The surface to be bound here asks for two things at once. Part of it is greasy and uneven: an exposed phenylalanine sits on a glycine-containing loop, with prolines and the edge of a strand nearby. Around that patch stand arginine and lysine side chains, whose positive charges call for acidic partners. A binder must therefore cover hydrophobic surface closely while placing a few negative charges accurately, and the two demands compete for the same small space. The target is the acylphosphatase of Pyrobaculum aerophilum, one of a family of small enzymes that hydrolyse acyl phosphates. The binder is a nanobody, a single antibody domain that reaches its target mainly through three loops, CDR1, CDR2 and CDR3. Both the structures and the changes in binding described below are a structure prediction model's estimates, and nothing was measured in the lab.

Target sequence: MEMARAHVFIRGKVQGVFFRQSMKEVAMRNGVKGWVRNRSDGKTVEAVLEGPRDAVMKVLEWARIGPPGARVEDIEVQWEEYKGEFKDFKILPTV

Starting nanobody sequence: QVQLVESGGGLVQAGGSLRLSCAASGFIFRIEDMGWYRQAPGKEREFVAAIRWSDGNTYYADSVKGRFTISRDNAKNTVYLQMNSLKPEDTAVYYCAVEALDPRNPREVYFYWGQGTQVTVSS

Residues are numbered sequentially along each chain, not by an antibody scheme. In the starting model, the nanobody's E32 and D33 (CDR1) and E99 (CDR3) form salt bridges with the target's R20, and E108 (CDR3) forms one with K90. The target's F18 is covered by the nanobody's Y37, F47, A97, E99 and F111. V109 in CDR3 pairs backbone to backbone with I91 on the target. Each round below changes one or two residues of the parent sequence, meaning the best design so far, and a mutation is carried forward only if the prediction improves.

The first round combines G to R at position 35 with A to Y at position 50. G35, in CDR1, and A50, in CDR2, both sit near the target's F18 with only marginal contact, and A50 also lies near G16. The pair is predicted to be strongly deleterious, so the parent sequence stands. The model no longer places the nanobody with confidence, and no new contacts can be read. A likely reason is size, since two bulky side chains replace two very small ones beside F18.

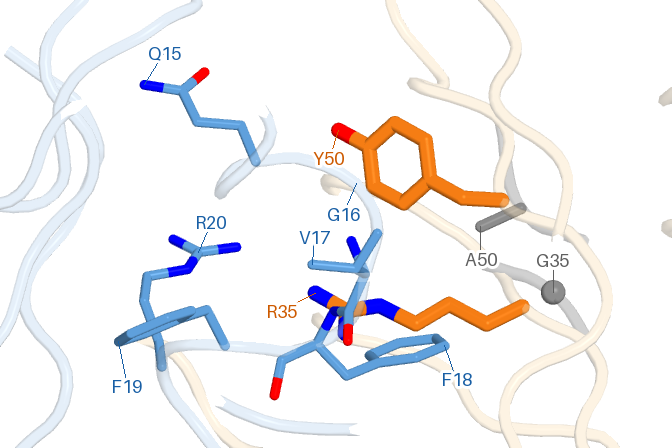
G35R and A50Y laid onto the parent's pose near target residues G16, F18 and R20, with the old side chains gray, the new ones orange and the target blue. Only one of the repeated predictions is pictured each time, with dashes for its possible hydrogen bonds; some don't hold up in repeat predictions, and the text doesn't count them.

Round two is E to V at position 32. E32, in CDR1, forms a salt bridge with the target's R20, and its side chain also hydrogen-bonds to T94, including that residue's backbone. The mutant is a poorer predicted binder, by a plain margin, and is not kept. V32 holds no steady contact with the target, and contacts elsewhere go too: F47 with G16, Y60 with K13, and L101 with P93. Valine has neither the charge to pair with R20 nor a polar group for T94, which probably accounts for the loss.

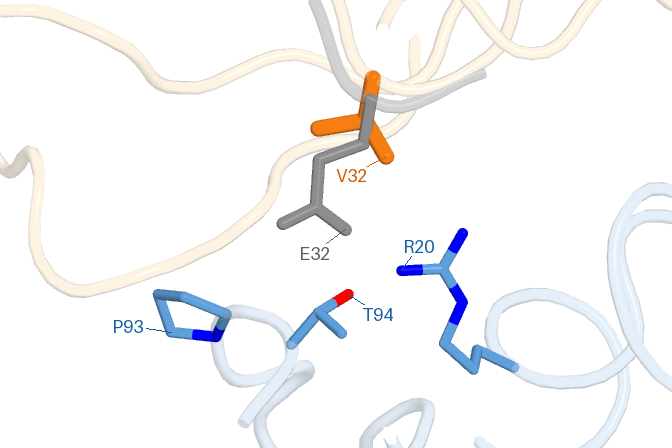
E32V, shown with target residues R20, P93 and T94.

In round three, F becomes I at position 111. F111 belongs to CDR3 and packs against the target's F18 and Q21. This mutation is predicted to be neutral, and the parent sequence is retained. I111 covers the same two residues, although the salt bridge from R45 to E25 and the packing of V109 on P93 disappear. Isoleucine is also hydrophobic, which may be why it can stand in for the aromatic ring.

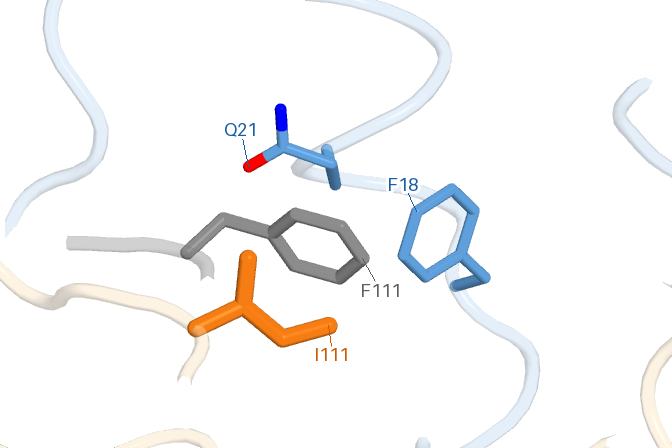
F111I, shown with target residues F18 and Q21.

Round four pairs R to K at position 52 with V to Q at position 109. R52, in CDR2, hydrogen-bonds to the target's Q15. V109, in CDR3, shares the backbone pairing with I91 and packs on I91 and P93. The modelled interface deteriorates severely, and neither mutation is adopted. The binding pose is too uncertain to assign contacts. Q109 would set a polar side chain against hydrophobic neighbours, a plausible cost, but the pair does not show which mutation matters more.

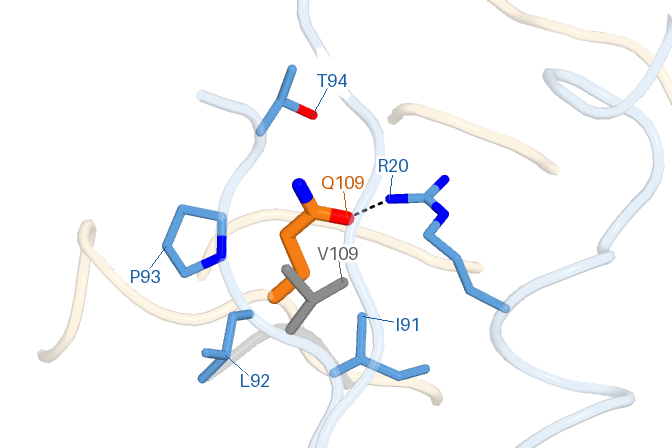
V109Q, shown with target residues I91, P93 and T94.

Round five takes G to R at position 35 by itself, at the CDR1 site beside the target's F18. It makes a much poorer predicted binder, and the parent sequence is unchanged. Again the model settles on no reliable placement. Arginine at this position is therefore enough to cause a large predicted loss without any change at position 50, probably because it is long and charged where glycine has no side chain at all.

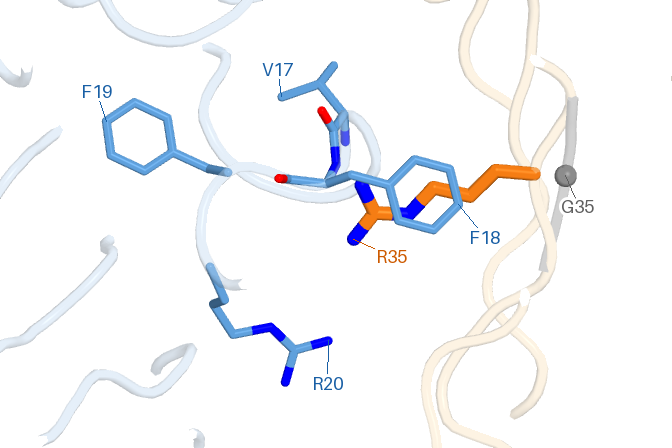
G35R laid onto the parent's pose, with target residues V17, F18 and R20.

Round six joins R to Y at position 52 with A to G at position 97. R52 provides the hydrogen bond to the target's Q15, while A97, in CDR3, packs its small side chain on F18. Together the mutations are predicted to be highly deleterious, and both are dropped. No dependable contacts remain to compare. Tyrosine lacks arginine's charge and glycine lacks alanine's methyl group, but the round cannot divide the loss between them.

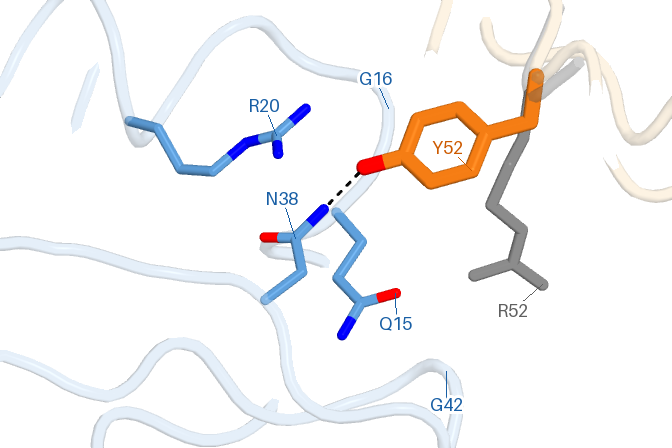
R52Y, shown with target residues Q15, G16 and N38.

Round seven is A to F at position 97, the CDR3 residue resting on the target's F18. The modelled interface deteriorates sharply, so alanine stays in the parent sequence. The model cannot say with confidence where this variant sits. The simplest inference is crowding: a phenylalanine is far larger than the alanine that fits against F18.

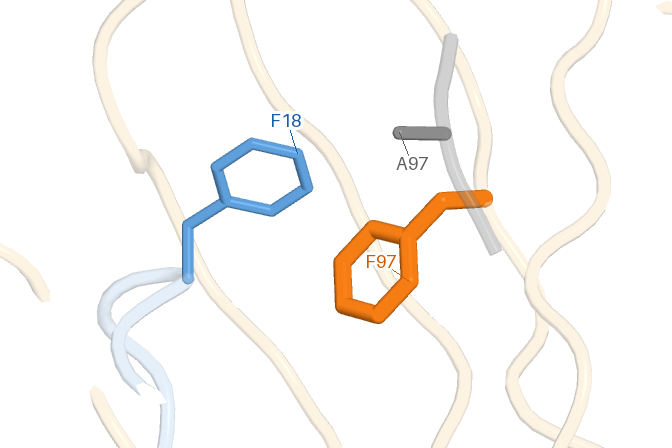
A97F, shown with target residue F18.

Round eight combines E to G at position 32 with F to M at position 111. E32 bonds to the target's R20 and T94, and F111 packs on F18 and Q21. The double mutant is a far poorer predicted binder and is set aside. Its pose is unreliable, so there are no new contacts to report. Glycine, like the valine tried earlier, cannot pair with R20, which may explain part of the fall; the share due to methionine is unknown.

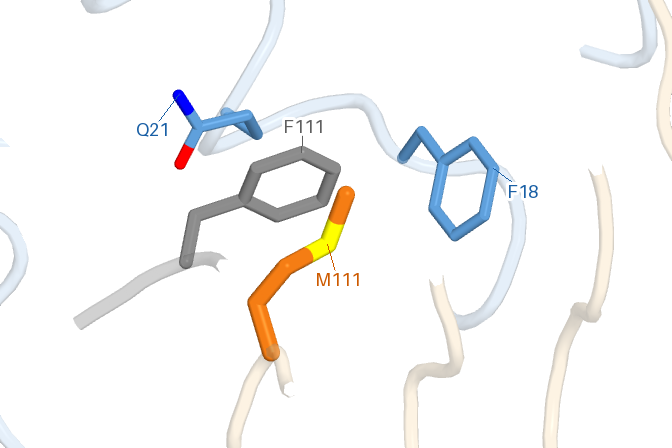
F111M, shown with target residues F18 and Q21.

Round nine is A to E at position 50, the CDR2 residue that lies close to the target's G16 and F18. It is predicted to be strongly deleterious, and A50 is retained. No trustworthy arrangement of the complex emerges. Glutamate is both larger than alanine and charged, and either property could be costly beside the F18 ring.

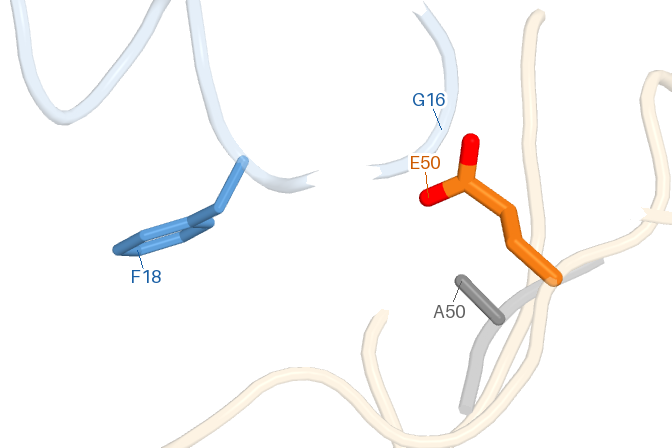
A50E, shown with target residues G16 and F18.

Round ten brings D to G at position 55 and N to K at position 57. Both residues are in CDR2, and neither has a steady contact with the target. The modelled interface improves, and both mutations enter the parent sequence. G55 and K57 make no steady contact either, so the contacts do not explain the gain. An indirect effect on the loop is possible, but which mutation is responsible remains open.

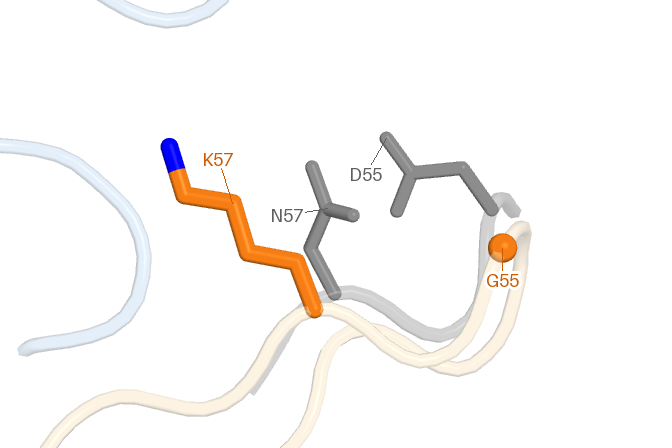
D55G and N57K in CDR2, with no target residue close enough to be drawn.

Round eleven, built on that new parent, pairs Y to V at position 59 with E to P at position 108. Y59, in CDR2, packs on the target's Q15 and G16; E108, in CDR3, packs on K90 and forms a salt bridge with it. The result is a much poorer predicted binder, and the parent sequence stays as it was. V59 now packs on K13 and V17, P108 still touches K90, and R107 gains packing on P93, while E32 loses a hydrogen bond to T94. Proline has no charge to offer K90, which is a likely part of the cost.

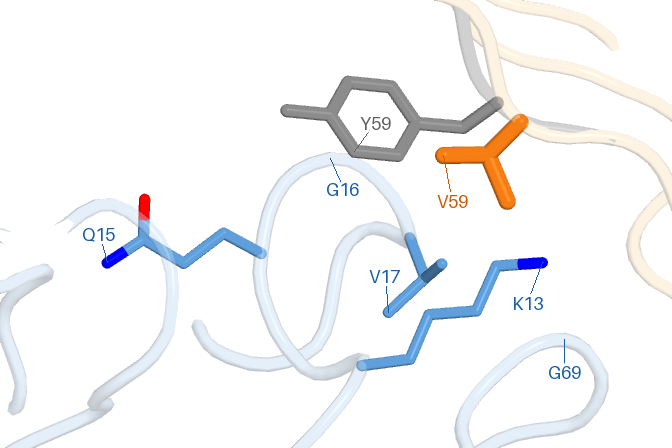
Y59V, shown with target residues K13, Q15, G16 and V17.

Round twelve has Y to N at position 59 and V to E at position 109. Y59 lies over the target's Q15 and G16, and V109 packs on I91 and P93 while its backbone pairs with I91. The combination is predicted to be severely deleterious and is rejected. Yet the contacts look rich: N59 reaches K13, G16 and V17 and hydrogen-bonds to the backbone of G16, while E109 keeps V109's contacts and adds a salt bridge with R20. They do not explain the loss, though placing a charge against hydrophobic I91 and P93 may carry a penalty.

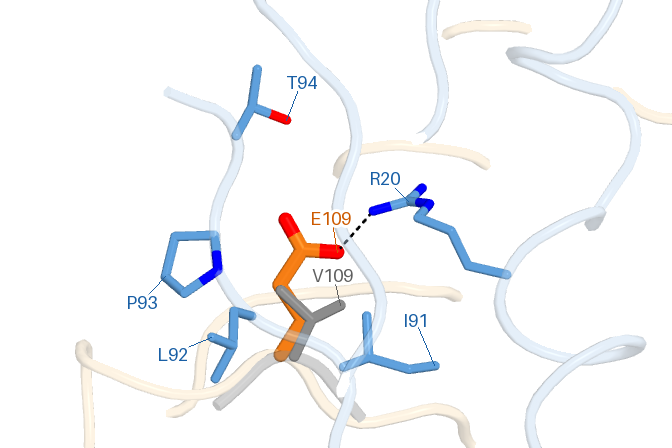
V109E, shown with target residues R20, I91 and P93.

Round thirteen changes D to V at position 33 and F to N at position 111. D33 forms a salt bridge with the target's R20, and F111 packs on F18 and Q21. The modelled interface becomes far worse, and neither mutation is kept. V33 packs on F18 instead, and N111 hydrogen-bonds to Q21 but leaves F18. W113 gains contact with Q21, while E32 loses a hydrogen bond to T94 and F47 loses V17 and G69. The double mutant gives up a charge facing R20 and hydrophobic cover on F18, a plausible joint cause.

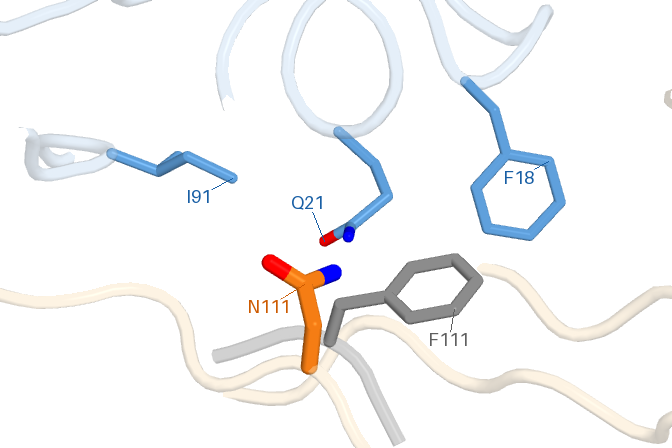
F111N, shown with target residues F18, Q21 and I91.

Round fourteen is Y to T at position 110, a CDR3 residue with no steady contact to the target. It is predicted to be beneficial, and T110 joins the parent sequence. The new side chain does not touch the target either. The contacts therefore offer no explanation; an effect within CDR3 itself is possible but not shown.

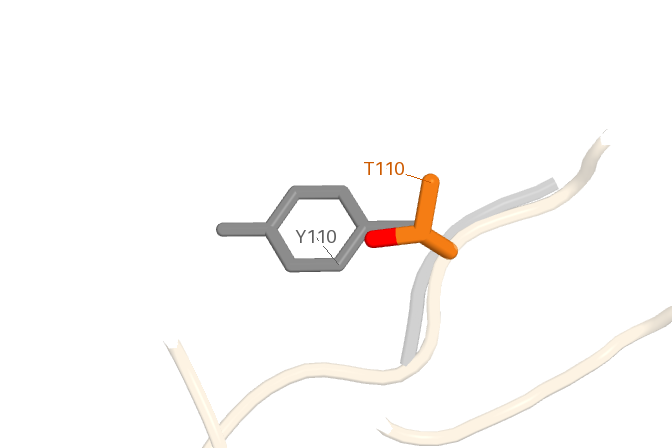
Y110T in CDR3, with no target residue close enough to be drawn.

Round fifteen couples P to S at position 103 with V to P at position 109. P103, in CDR3, has no steady contact with the target, whereas V109 has its backbone pairing with I91 and its packing on I91 and P93. This is a far poorer predicted binder, and the parent sequence does not change. The model gives no confident placement. Proline's backbone is less able to hydrogen-bond than valine's, so the pairing with I91 may be compromised, although S103 is not ruled out as a contributor.

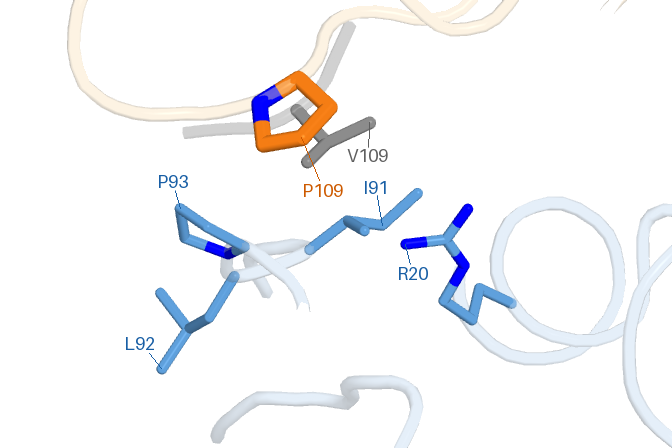
V109P laid onto the parent's pose, with target residues I91, L92 and P93.

Round sixteen combines Y to G at position 59 with L to I at position 101. Y59 packs on the target's Q15 and G16, and L101, in CDR3, packs on P93. The modelled interface improves, and both mutations are carried forward. G59 now pairs backbone to backbone with G16, and I101 still packs on P93. D33 gains packing on F18, F47 on P68 and R52 on Q15, while F47 leaves G16. Removing the tyrosine side chain may allow the closer backbone approach, but the two mutations were not tested apart.

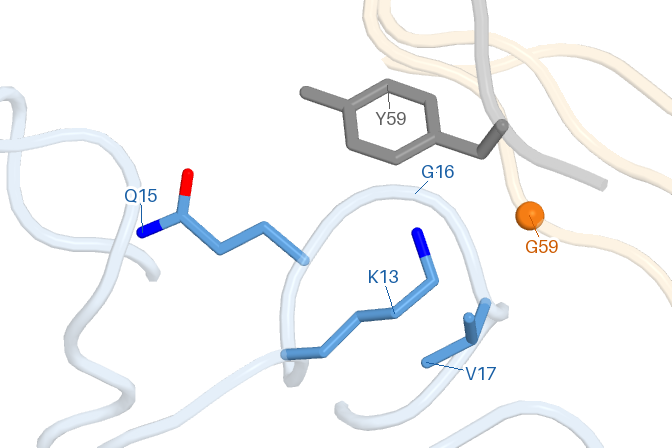
Y59G, shown with target residues K13, Q15, G16 and V17.

Round seventeen is A to M at position 97, where alanine packs on the target's F18. The mutation is predicted to be highly deleterious, and A97 remains. M97 packs on F18 and Q21, but F111 moves off F18 and onto K24, and the backbone hydrogen bonds from T58 to K13 and from G59 to G16 are lost. The longer side chain probably takes space that F111 needs.

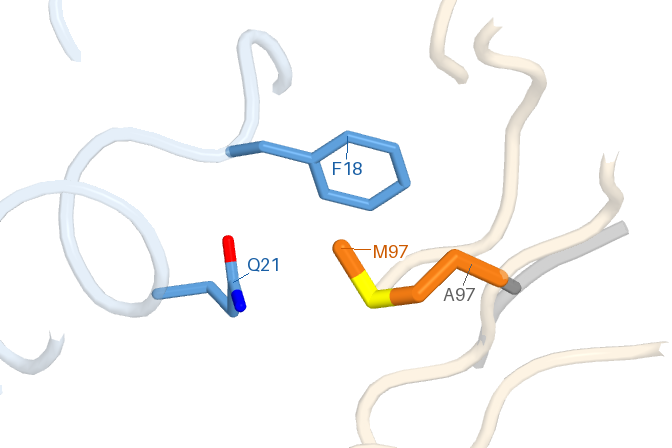
A97M, shown with target residues F18 and Q21.

Round eighteen pairs R to L at position 52 with T to F at position 58. R52 hydrogen-bonds to the target's Q15 and packs on Q15 and G16; T58, also in CDR2, makes a backbone hydrogen bond to K13. The double mutant scores level with its parent, a predicted neutral change, and is not adopted. L52 still packs on Q15, F58 only grazes K13 and G16, and E99 gains a hydrogen bond to the backbone of Q21. That new bond may offset what is lost in CDR2.

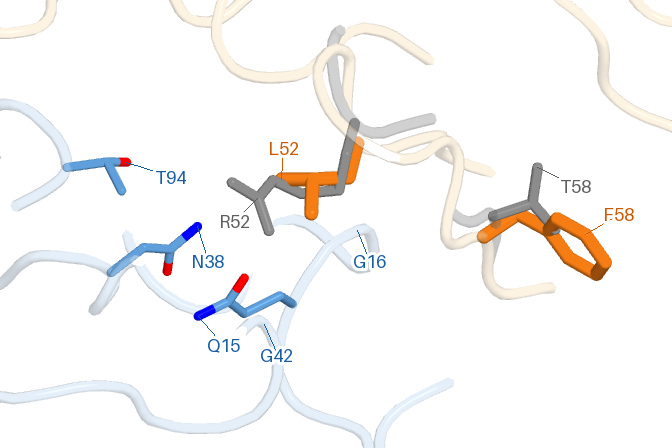
R52L and T58F, shown with target residues Q15, G16 and N38.

The best design overall is thus the parent sequence as it stood after round sixteen. It differs from the start by D55G, N57K, Y59G, L101I and Y110T, and it is predicted to bind far better than the starting nanobody, with an interface modelled confidently.

Final nanobody sequence: QVQLVESGGGLVQAGGSLRLSCAASGFIFRIEDMGWYRQAPGKEREFVAAIRWSGGKTGYADSVKGRFTISRDNAKNTVYLQMNSLKPEDTAVYYCAVEAIDPRNPREVTFYWGQGTQVTVSS

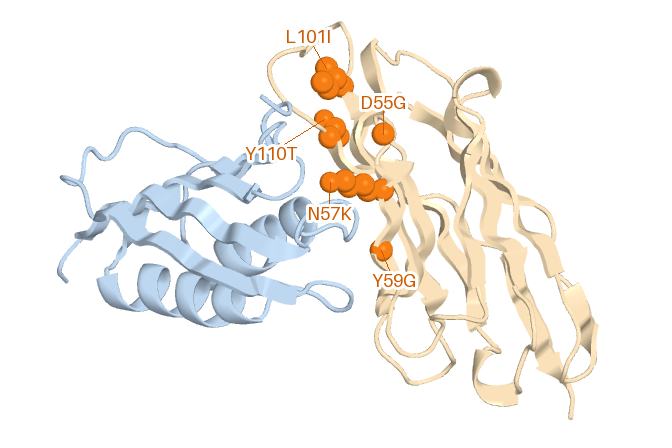
The whole final complex, with the target pale blue, the nanobody pale orange and the side chains that differ from the start shown as orange spheres.

Taken together, the predictions favor a binder that is acidic around R20 and K90, hydrophobic over F18, I91 and P93, and small wherever it runs close to F18. Position 32 wants glutamate: valine alone is predicted to weaken binding. D33 and E99 also face R20, and E108 faces K90; the losses at 33 and 108 came in double mutants, so their individual weight is uncertain, and E99 was never varied.

Positions 35, 50 and 97 call for small residues. Arginine at 35, glutamate at 50, and phenylalanine or methionine at 97 each cause a large predicted loss alone. Position 111 needs hydrophobic cover for F18, and isoleucine serves about as well as phenylalanine. At 109, valine is the safest choice, since glutamine, glutamate and proline all appear in strongly weakened designs, though always beside a second mutation. Isoleucine at 101 keeps the contact with P93.

CDR2 seems more forgiving in places. Glycine at 59 suits a close backbone approach to G16, while position 52 tolerates leucine in one pairing but lies in failing pairs as lysine or tyrosine. Finally, the gains at 55 and 57 together, and at 110 alone, arise without direct contact. Residues beside the interface therefore deserve testing too, even when the model cannot show why they help. What the predictions advise against is bulk or charge pressed against F18, and the loss of the acidic partner at position 32.